# Nanobody contacts on a Eubacteriales head decoration protein

A leucine projects from a strand of the target, a head decoration protein from Eubacteriales, into the framework, CDR2 and CDR3 of the starting nanobody (VHH). All structures and binding effects described here are model predictions, and experiments might show something different.

Target sequence: MKVEKGKLIKESLNILASEKFTAFTYTVPASKGEMVEGRKIVKAGTILPENDATAKGVLLDDVDVTNGDNLGALIEQGFILKDRLPIAPATEAITALKQITFK

Starting nanobody: QVQLQESGGGLVQAGGSLRLTCALSERFYGLNAEGWFRQPPGKEREFVASLNLEDGETHYTDSVKGRFTISRDNAENTLYLQMNSLKTEDTAVYYCAAVKLRGGGRRGLEFYWGQGTQVTVSS

Computed backbone of the complex, before any changes:
């Protein structure tokens, strides 16, 4: 994270090591959200549906689920900076996500 | 610029049905998903239903499952929401949305919204 005087540059965390990726739209369940300053948020980098052998992808951006399930995007193929994820990928999830390289 | 036009809203008694229609401009080719959202009186806009344009998979918020059906007509480039067994809780302004993954730089979903159509369910 980098902050410069007179400029707000902290928006969402970029979890991608490369701009070359593919993703698909995904309905993110509110049950995966955590409270952040009065909003219920599923953080970018969350592995969905679960951080296990059922994993389908890695959430690209924060998704606000305060009012219930909501649309997001799951990365299915690409290069991901594992140290920027909110939770480390489980071995089973890494194995299931065959098109993702965790760096 | 992407353009969406909703229609089909109105006043209906509880238990009744309505079909919402959303016409999308041809410039929407390359979309990843389409969907319906609603804004109940005094509340924030909330997700209702989505249609994944790659595989045709649909998703619904729990309160409408079994009563609402999202579909599209590819020839007419039109999205529908069939609403059956309407309840007073379904009263809201309904918005159609087109959803695209952004390319380049920071990635995110880009949402394109219609103007909304009012649905009022009376008891």
């Amino acid at each position: 994270m980098k902050v410069e005087k007179g400029k707000l540059i902290k928006e969402s965390l970029n979890i991608l090591a490369s701009e070359k990726f593919t993703a698909f739209t995904y309905t993110v369940p509110a049950s995966k959200g955590e409270m952040v300053e009065g909003r219920k948020i599923v953080k970018a980098g969350t592995i969905l549906p679960e951080n296990d052998a059922t994993a389908k992808g890695v959430l690209l951006d924060d998704v606000d689920v305060t009012n219930g399930d909501n649309l997001g995007a799951l990365i299915e193929q690409g290069f991901i900076l594992k140290d920027r994820l909110p939770i480390a990928p489980a071995t089973e999830a890494i194995t299931a996500l065959k098109q993702i390289t965790f760096k | 610029q992407v353009q969406l036009q909703e229609s089909g809203g109105g006043l209906v008694q509880a238990g009744g049905s309505l079909r919402l229609t959303c016409a999308l401009s041809e410039r929407f080719y390359g979309l990843n998903a389409e969907g319906w959202f609603r804004q109940p009186p005094g509340k924030e806009r909330e997700f209702v239903a989505s249609l994944n344009l790659e595989d045709g998979e649909t998703h619904y918020t729990d309160s409408v499952k079994g009563r609402f059906t999202i579909s599209r007509d590819n020839a007419e480039n039109t999205l529908y929401l069939q609403m059956n067994s309407l309840k007073t809780e379904d009263t809201a302004v309904y918005y159609c949305a087109a959803v695209k993954l952004r390319g380049g730089g920071r990635r995110g979903l880009e949402f394109y919204w219609g103007q909304g159509t009012q649905v009022t369910v009376s008891s």

Numbering runs sequentially along each chain and follows no antibody scheme. The leucine is target L71, initially contacted by binder F37, F47, S50, L109 and F111. Nearby, binder L101 rests against target A23, and binder E44 forms a salt bridge with target R39. Every mutation is in the binder, and each mutant is compared with the incumbent, the best design up to that point.

## The strand face around target A23 and L71

Against the incumbent, the CDR3 double mutant L101Y/F111Y is predicted to bind more weakly. Y101 keeps the leucine's contact with target A23 and adds F21, but Y111 only grazes target N70 and L71, where phenylalanine sat against L71. The pose shifts, possibly to accommodate the larger side chains, though the effects of the mutations cannot be separated. The starting design stays.

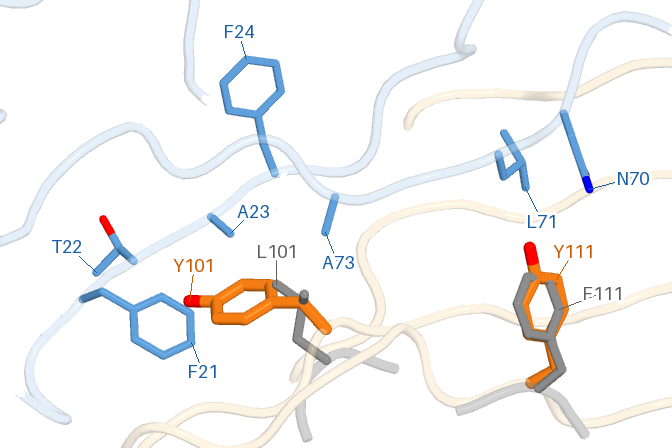
L101Y and F111Y near target F21, A23, N70 and L71, with old side chains in gray, new ones in orange and target residues in blue. The close-ups each come from a single predicted structure, whose polar contacts are dashed; the discussion ignores those that don't recur across predictions.

The R107P form of the binder is predicted to grip the target more tightly. This CDR3 arginine only brushes target L60 and D61, whereas proline lies against target S12, L13, F21 and L60 and makes a backbone hydrogen bond to S12. Binder G108 loses its backbone hydrogen bond to target D61. A compact nonpolar ring probably suits this largely hydrophobic patch and may also stiffen the loop. R107P becomes the incumbent.

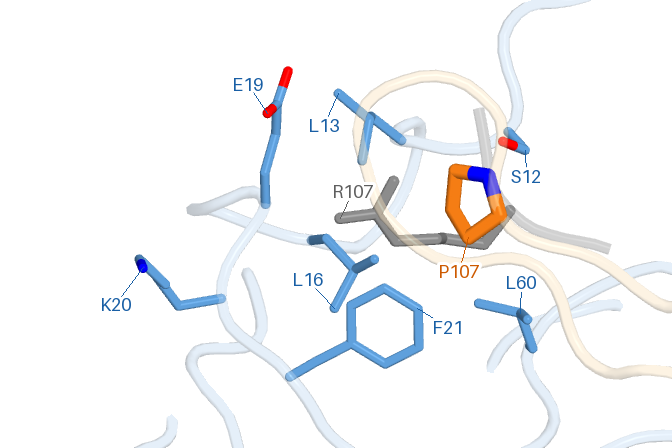
R107P beside target S12, L13, L16, F21 and L60.

Once H59Q and L109A are in the sequence, predicted affinity is far lower. In the incumbent, H59 in CDR2 touches target T27, and L109 in CDR3 covers target L71, G72 and A73. The mutant cannot be placed reliably on the target, so it has no contacts to compare. Loss of the leucine's nonpolar surface is a plausible but unisolated cause. Neither mutation is kept.

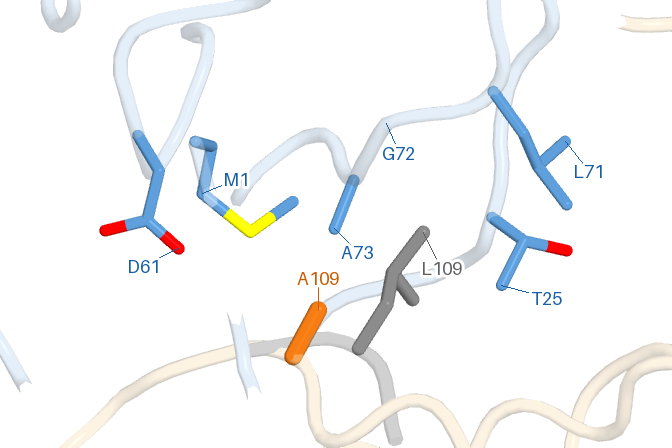
L109A with target D61, L71, G72 and A73.

The L101W mutant is expected to bind much less avidly than the incumbent. Like tyrosine, tryptophan reaches target F21 as well as A23, and again the pose shifts. Binder P107 also leaves target L13. This single mutation suggests that a large aromatic ring fits poorly at position 101, and it is discarded.

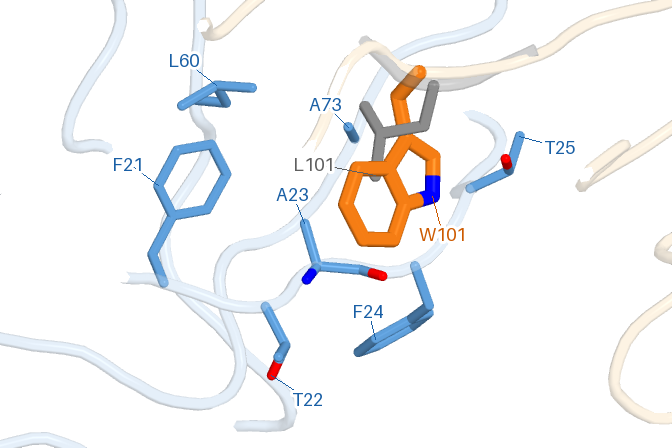
L101W near target F21, A23, F24 and T25.

Modeling suggests that, upon V99E, the binder loses much of its affinity. V99 in CDR3 makes only slight contact with target T25 and L71, yet glutamate leaves the complex without a dependable pose. A carboxylate beside L71 would probably shed water without finding a compensating charge. Valine is retained.

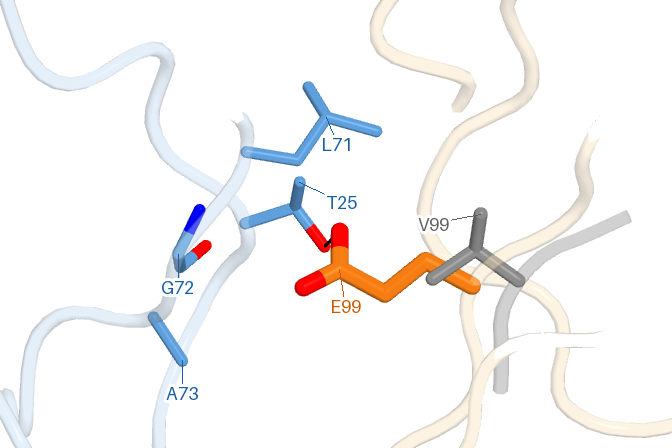
V99E near target T25, L71, G72 and A73.

## CDR3 between the target's loops and strands

Set against the incumbent, the R106Y/G108K mutant is computed to bind far more weakly. Y106 rests against target E11, where arginine grazed S12, while K108 stays as marginal to target L60 and D61 as the glycine was. Binder P107 loses target L13. These modest changes do not explain so large a drop, and both mutations are set aside.

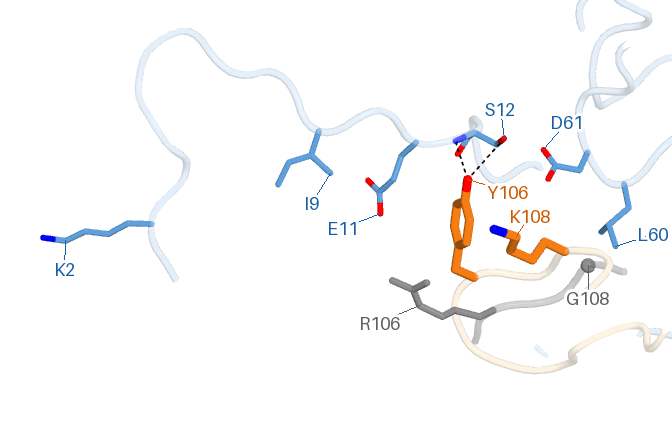
R106Y and G108K near target E11, S12, L60 and D61.

The V99F form is predicted to hold the target much less tightly. Phenylalanine makes fuller contact with target L71 than valine does, but the pose shifts, binder F37 loses L71, and binder L109 loses target A73. Taken with V99E, this suggests a confined space that suits a small nonpolar side chain. The incumbent stands.

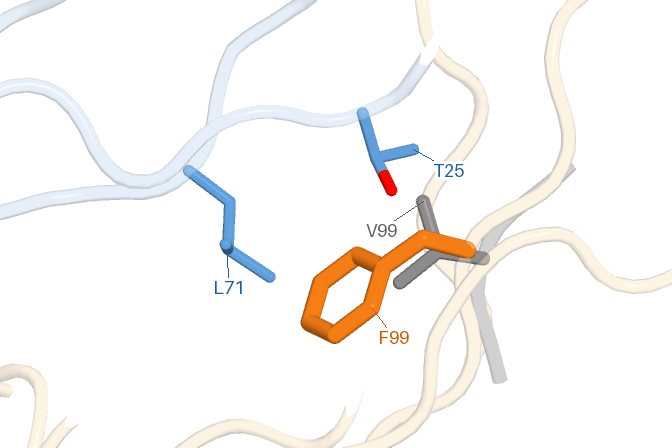
V99F beside target T25 and L71.

With L101I in place, predicted affinity is higher. Leucine reaches only target A23, while isoleucine contacts A23, F24, T25 and A73. Binder N52 gains a hydrogen bond to target T25, although P107 loses target L13 and F21, and L109 loses target A73. Branching nearer the backbone seems to fit this strand surface without the bulk of an aromatic ring. L101I joins R107P in the incumbent.

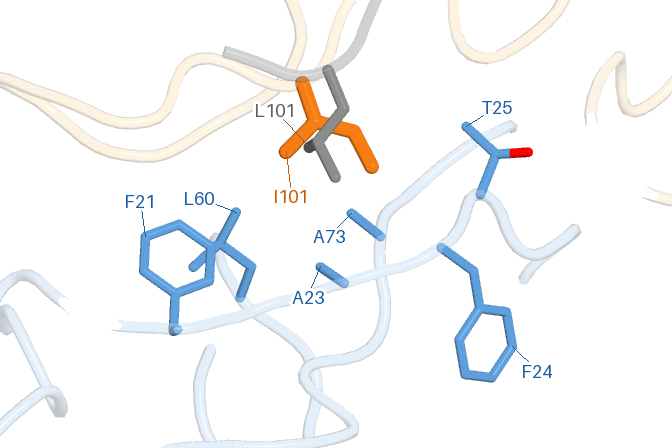
L101I with target A23, F24, T25 and A73.

The G108V/L109Q mutant is likely, by the model, to bind far less avidly than the incumbent. V108 only skims target D61, much as glycine did. Q109 still touches target G72 but trades the leucine's nonpolar contact with L71 for hydrogen bonds to the backbone of L71 and A73. Binder N52 and I101 both lose target T25, despite gains elsewhere. The new bonds may not repay the lost hydrophobic cover, though valine could also strain the loop. Neither mutation is carried forward.

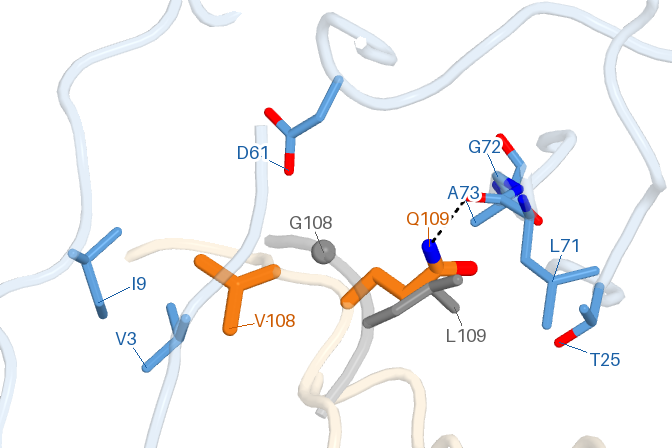
L109Q and G108V near target D61, L71, G72 and A73.

## CDR1 and CDR2 along target F24 and T25

Modeling indicates that the binder gains affinity upon A33P and E54R. In CDR1, proline gives up the alanine's contact with target T25. In CDR2, E54 has no stable partner, whereas R54 lies against target F24 and forms a salt bridge with E76. The pose shifts: binder E34 replaces N52 as a hydrogen-bond partner of target T25, and binder F37 replaces F47 against target N70. Charge complementarity is an attractive explanation, but neither mutation is tested alone. Both enter the incumbent.

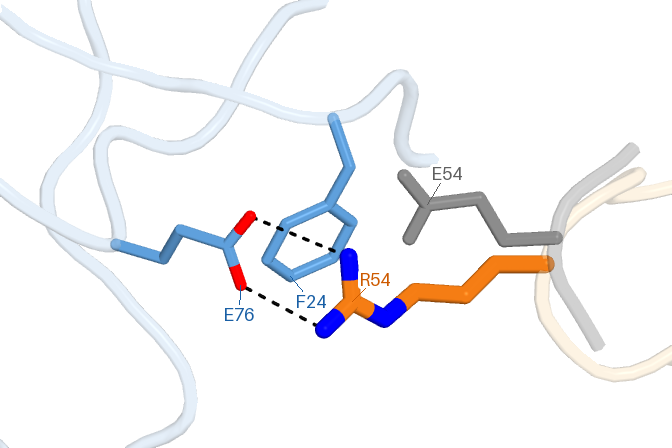
E54R with target F24 and E76, the old binder laid onto the new pose.

Compared with this incumbent, the G35S mutant is predicted to bind more weakly. Glycine and serine at this CDR1 position both lie at the fringe of target L71. Binder E34 loses its hydrogen bond to target T25 and I101 loses its contact there, while N52 gains a bond to the T25 backbone. Even a small side chain may disturb the neighbouring residues, and glycine stays.

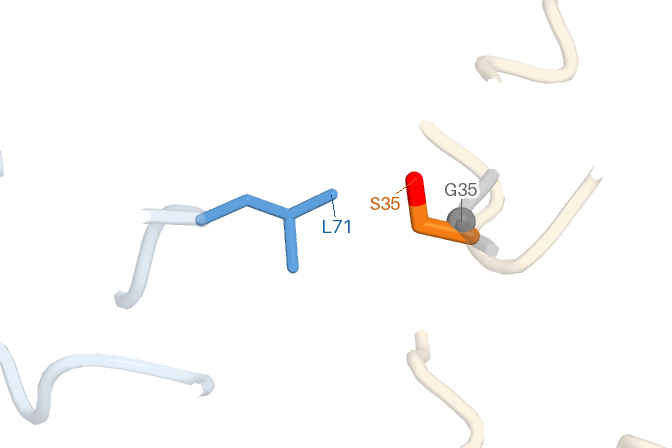
G35S beside target L71.

## CDR3 and CDR2 around the interface rim

The G103H/G108R form, with both mutations in CDR3, is predicted to grip the target about as tightly as the incumbent. Where G103 grazes target F21, histidine rests against it and hydrogen-bonds to its backbone. R108 remains peripheral to target L60 and D61, and binder R106 gains a salt bridge with D61. However, I101 loses target F21, P107 loses target N14, and L109 loses its backbone bond to D61. Gains and losses appear to cancel, and the incumbent is unchanged.

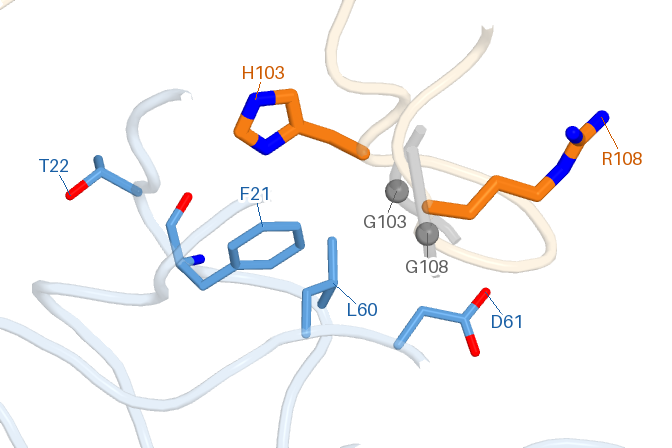
G103H and G108R near target F21, L60 and D61.

Once F111Q is introduced, computed affinity is about the same. Glutamine exchanges the phenylalanine's contact with target L71 for a hydrogen bond to N70, and binder D55 gains a salt bridge with target K56. I101 again loses target F21, and P107 loses N14. An aromatic ring thus seems dispensable at position 111, but the mutation is not adopted.

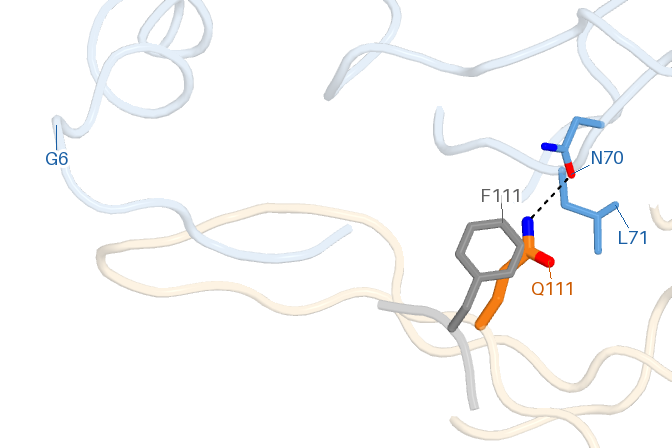
F111Q near target G6, N70 and L71.

The H59N mutant is expected to bind about as well as the incumbent. Asparagine preserves the histidine's contact with target T27, although binder I101 loses target T25. This tolerance of an amide hints that L109A drives the earlier H59Q/L109A result, without proving it. Histidine remains.

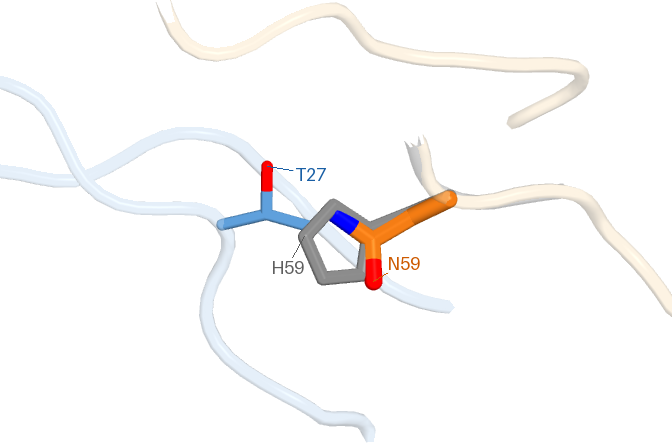
H59N beside target T27.

Modeling suggests that the binder retains its affinity upon G104S. This CDR3 glycine just reaches target E19, and serine has no lasting target contact. Binder I101 loses target F21 and L109 loses its bond to target D61, with little apparent cost. The position probably contributes little directly, and the mutation is not kept.

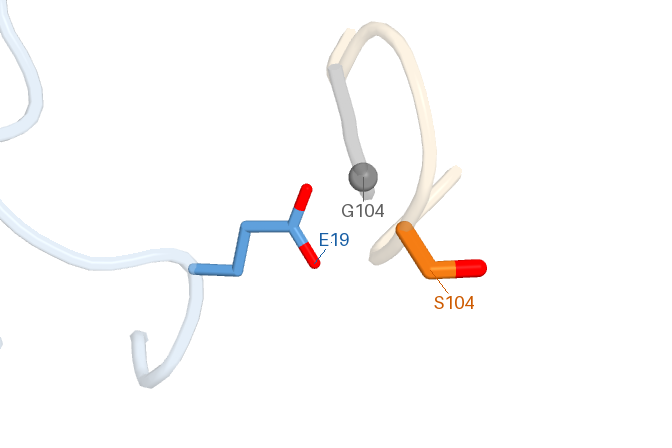
G104S near target E19.

The Y112K mutant and the incumbent are predicted to bind about equally. Y112, at the end of CDR3, touches V3 near the target's N terminus, while lysine finds no consistent partner. Binder P107 also loses target N14. Both contacts appear to be minor, and the incumbent stays.

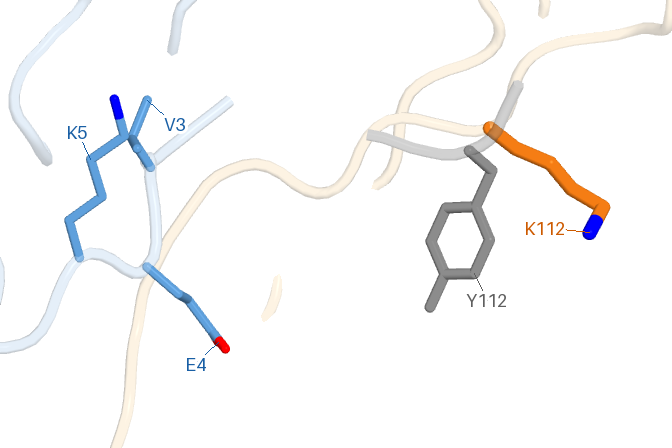
Y112K near target V3, E4 and K5.

The I101Q/L109I form is computed to grip the target less tightly. Q101 keeps target F21 and A23 and hydrogen-bonds to the A23 backbone, but gives up F24, T25 and A73. I109 keeps the backbone bond to target D61 but moves from L71 and G72 toward L60 and D61. Binder P107 loses target L16, F21 and L60. New contacts from binder F37, S50 and D55 apparently fail to offset the thinner nonpolar packing, for which either mutation could be responsible. Both are dropped.

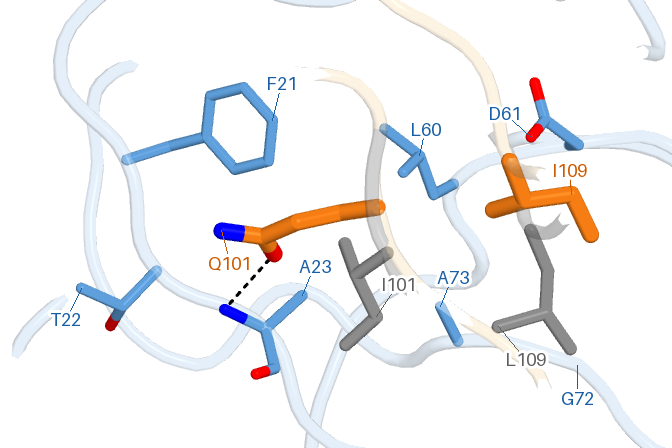
L109I and I101Q near target F21, A23, L60, D61 and A73.

With G103R in the sequence, predicted affinity is essentially unchanged. Like histidine, arginine turns the glycine's slight contact with target F21 into close packing and a hydrogen bond to its backbone. Binder R106, F111 and Y112 gain contacts with the target's N-terminal stretch, but I101, P107 and L109 suffer the same losses as in G103H/G108R. A larger residue here seems to displace I101 from F21 for no net gain, so glycine is retained.

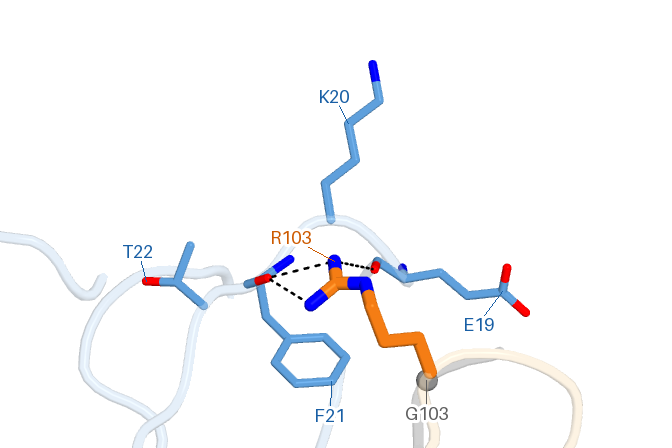
G103R near target E19, K20, F21 and T22.

## The overall interface

The best design is the A33P/E54R mutant, which also carries L101I and R107P. It is predicted to bind far better than the starting nanobody, with a confidently modeled interface.

Final sequence: QVQLQESGGGLVQAGGSLRLTCALSERFYGLNPEGWFRQPPGKEREFVASLNLRDGETHYTDSVKGRFTISRDNAENTLYLQMNSLKTEDTAVYYCAAVKIRGGGRPGLEFYWGQGTQVTVSS

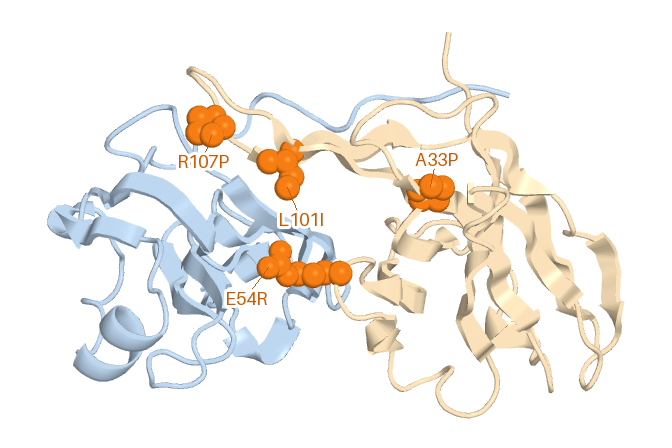
The final complex, with the target in pale blue, the binder in pale orange and side chains that differ from the start as orange spheres.

The predictions favor compact, nonpolar CDR3 side chains over the target's hydrophobic surface. Isoleucine at binder position 101 spans target F21, A23, F24, T25 and A73, and proline at 107 meets target N14, L16, F21 and L60. Valine at 99 and leucine at 109 cover target L71, although the evidence for leucine comes only from double mutants.

Around this core, the predictions favor complementary polar groups. Binder R54, introduced together with P33, pairs with target E76, and binder E34 and S50 hydrogen-bond to target T25 and T27. In the framework, F37 and F47 lie along the segment from target G68 to N70, and E44 engages target R39 and N67, though these residues are not tested by mutation. Binder positions 59, 103, 104, 111 and 112 accept the polar replacements described here without a predicted gain.

The models disfavor charge or bulk at binder position 99, large aromatic rings at 101, serine in place of G35, and every combination tried that replaces L109. An added hydrogen bond or ring contact is not enough for better predicted binding when it comes at the expense of the existing nonpolar fit.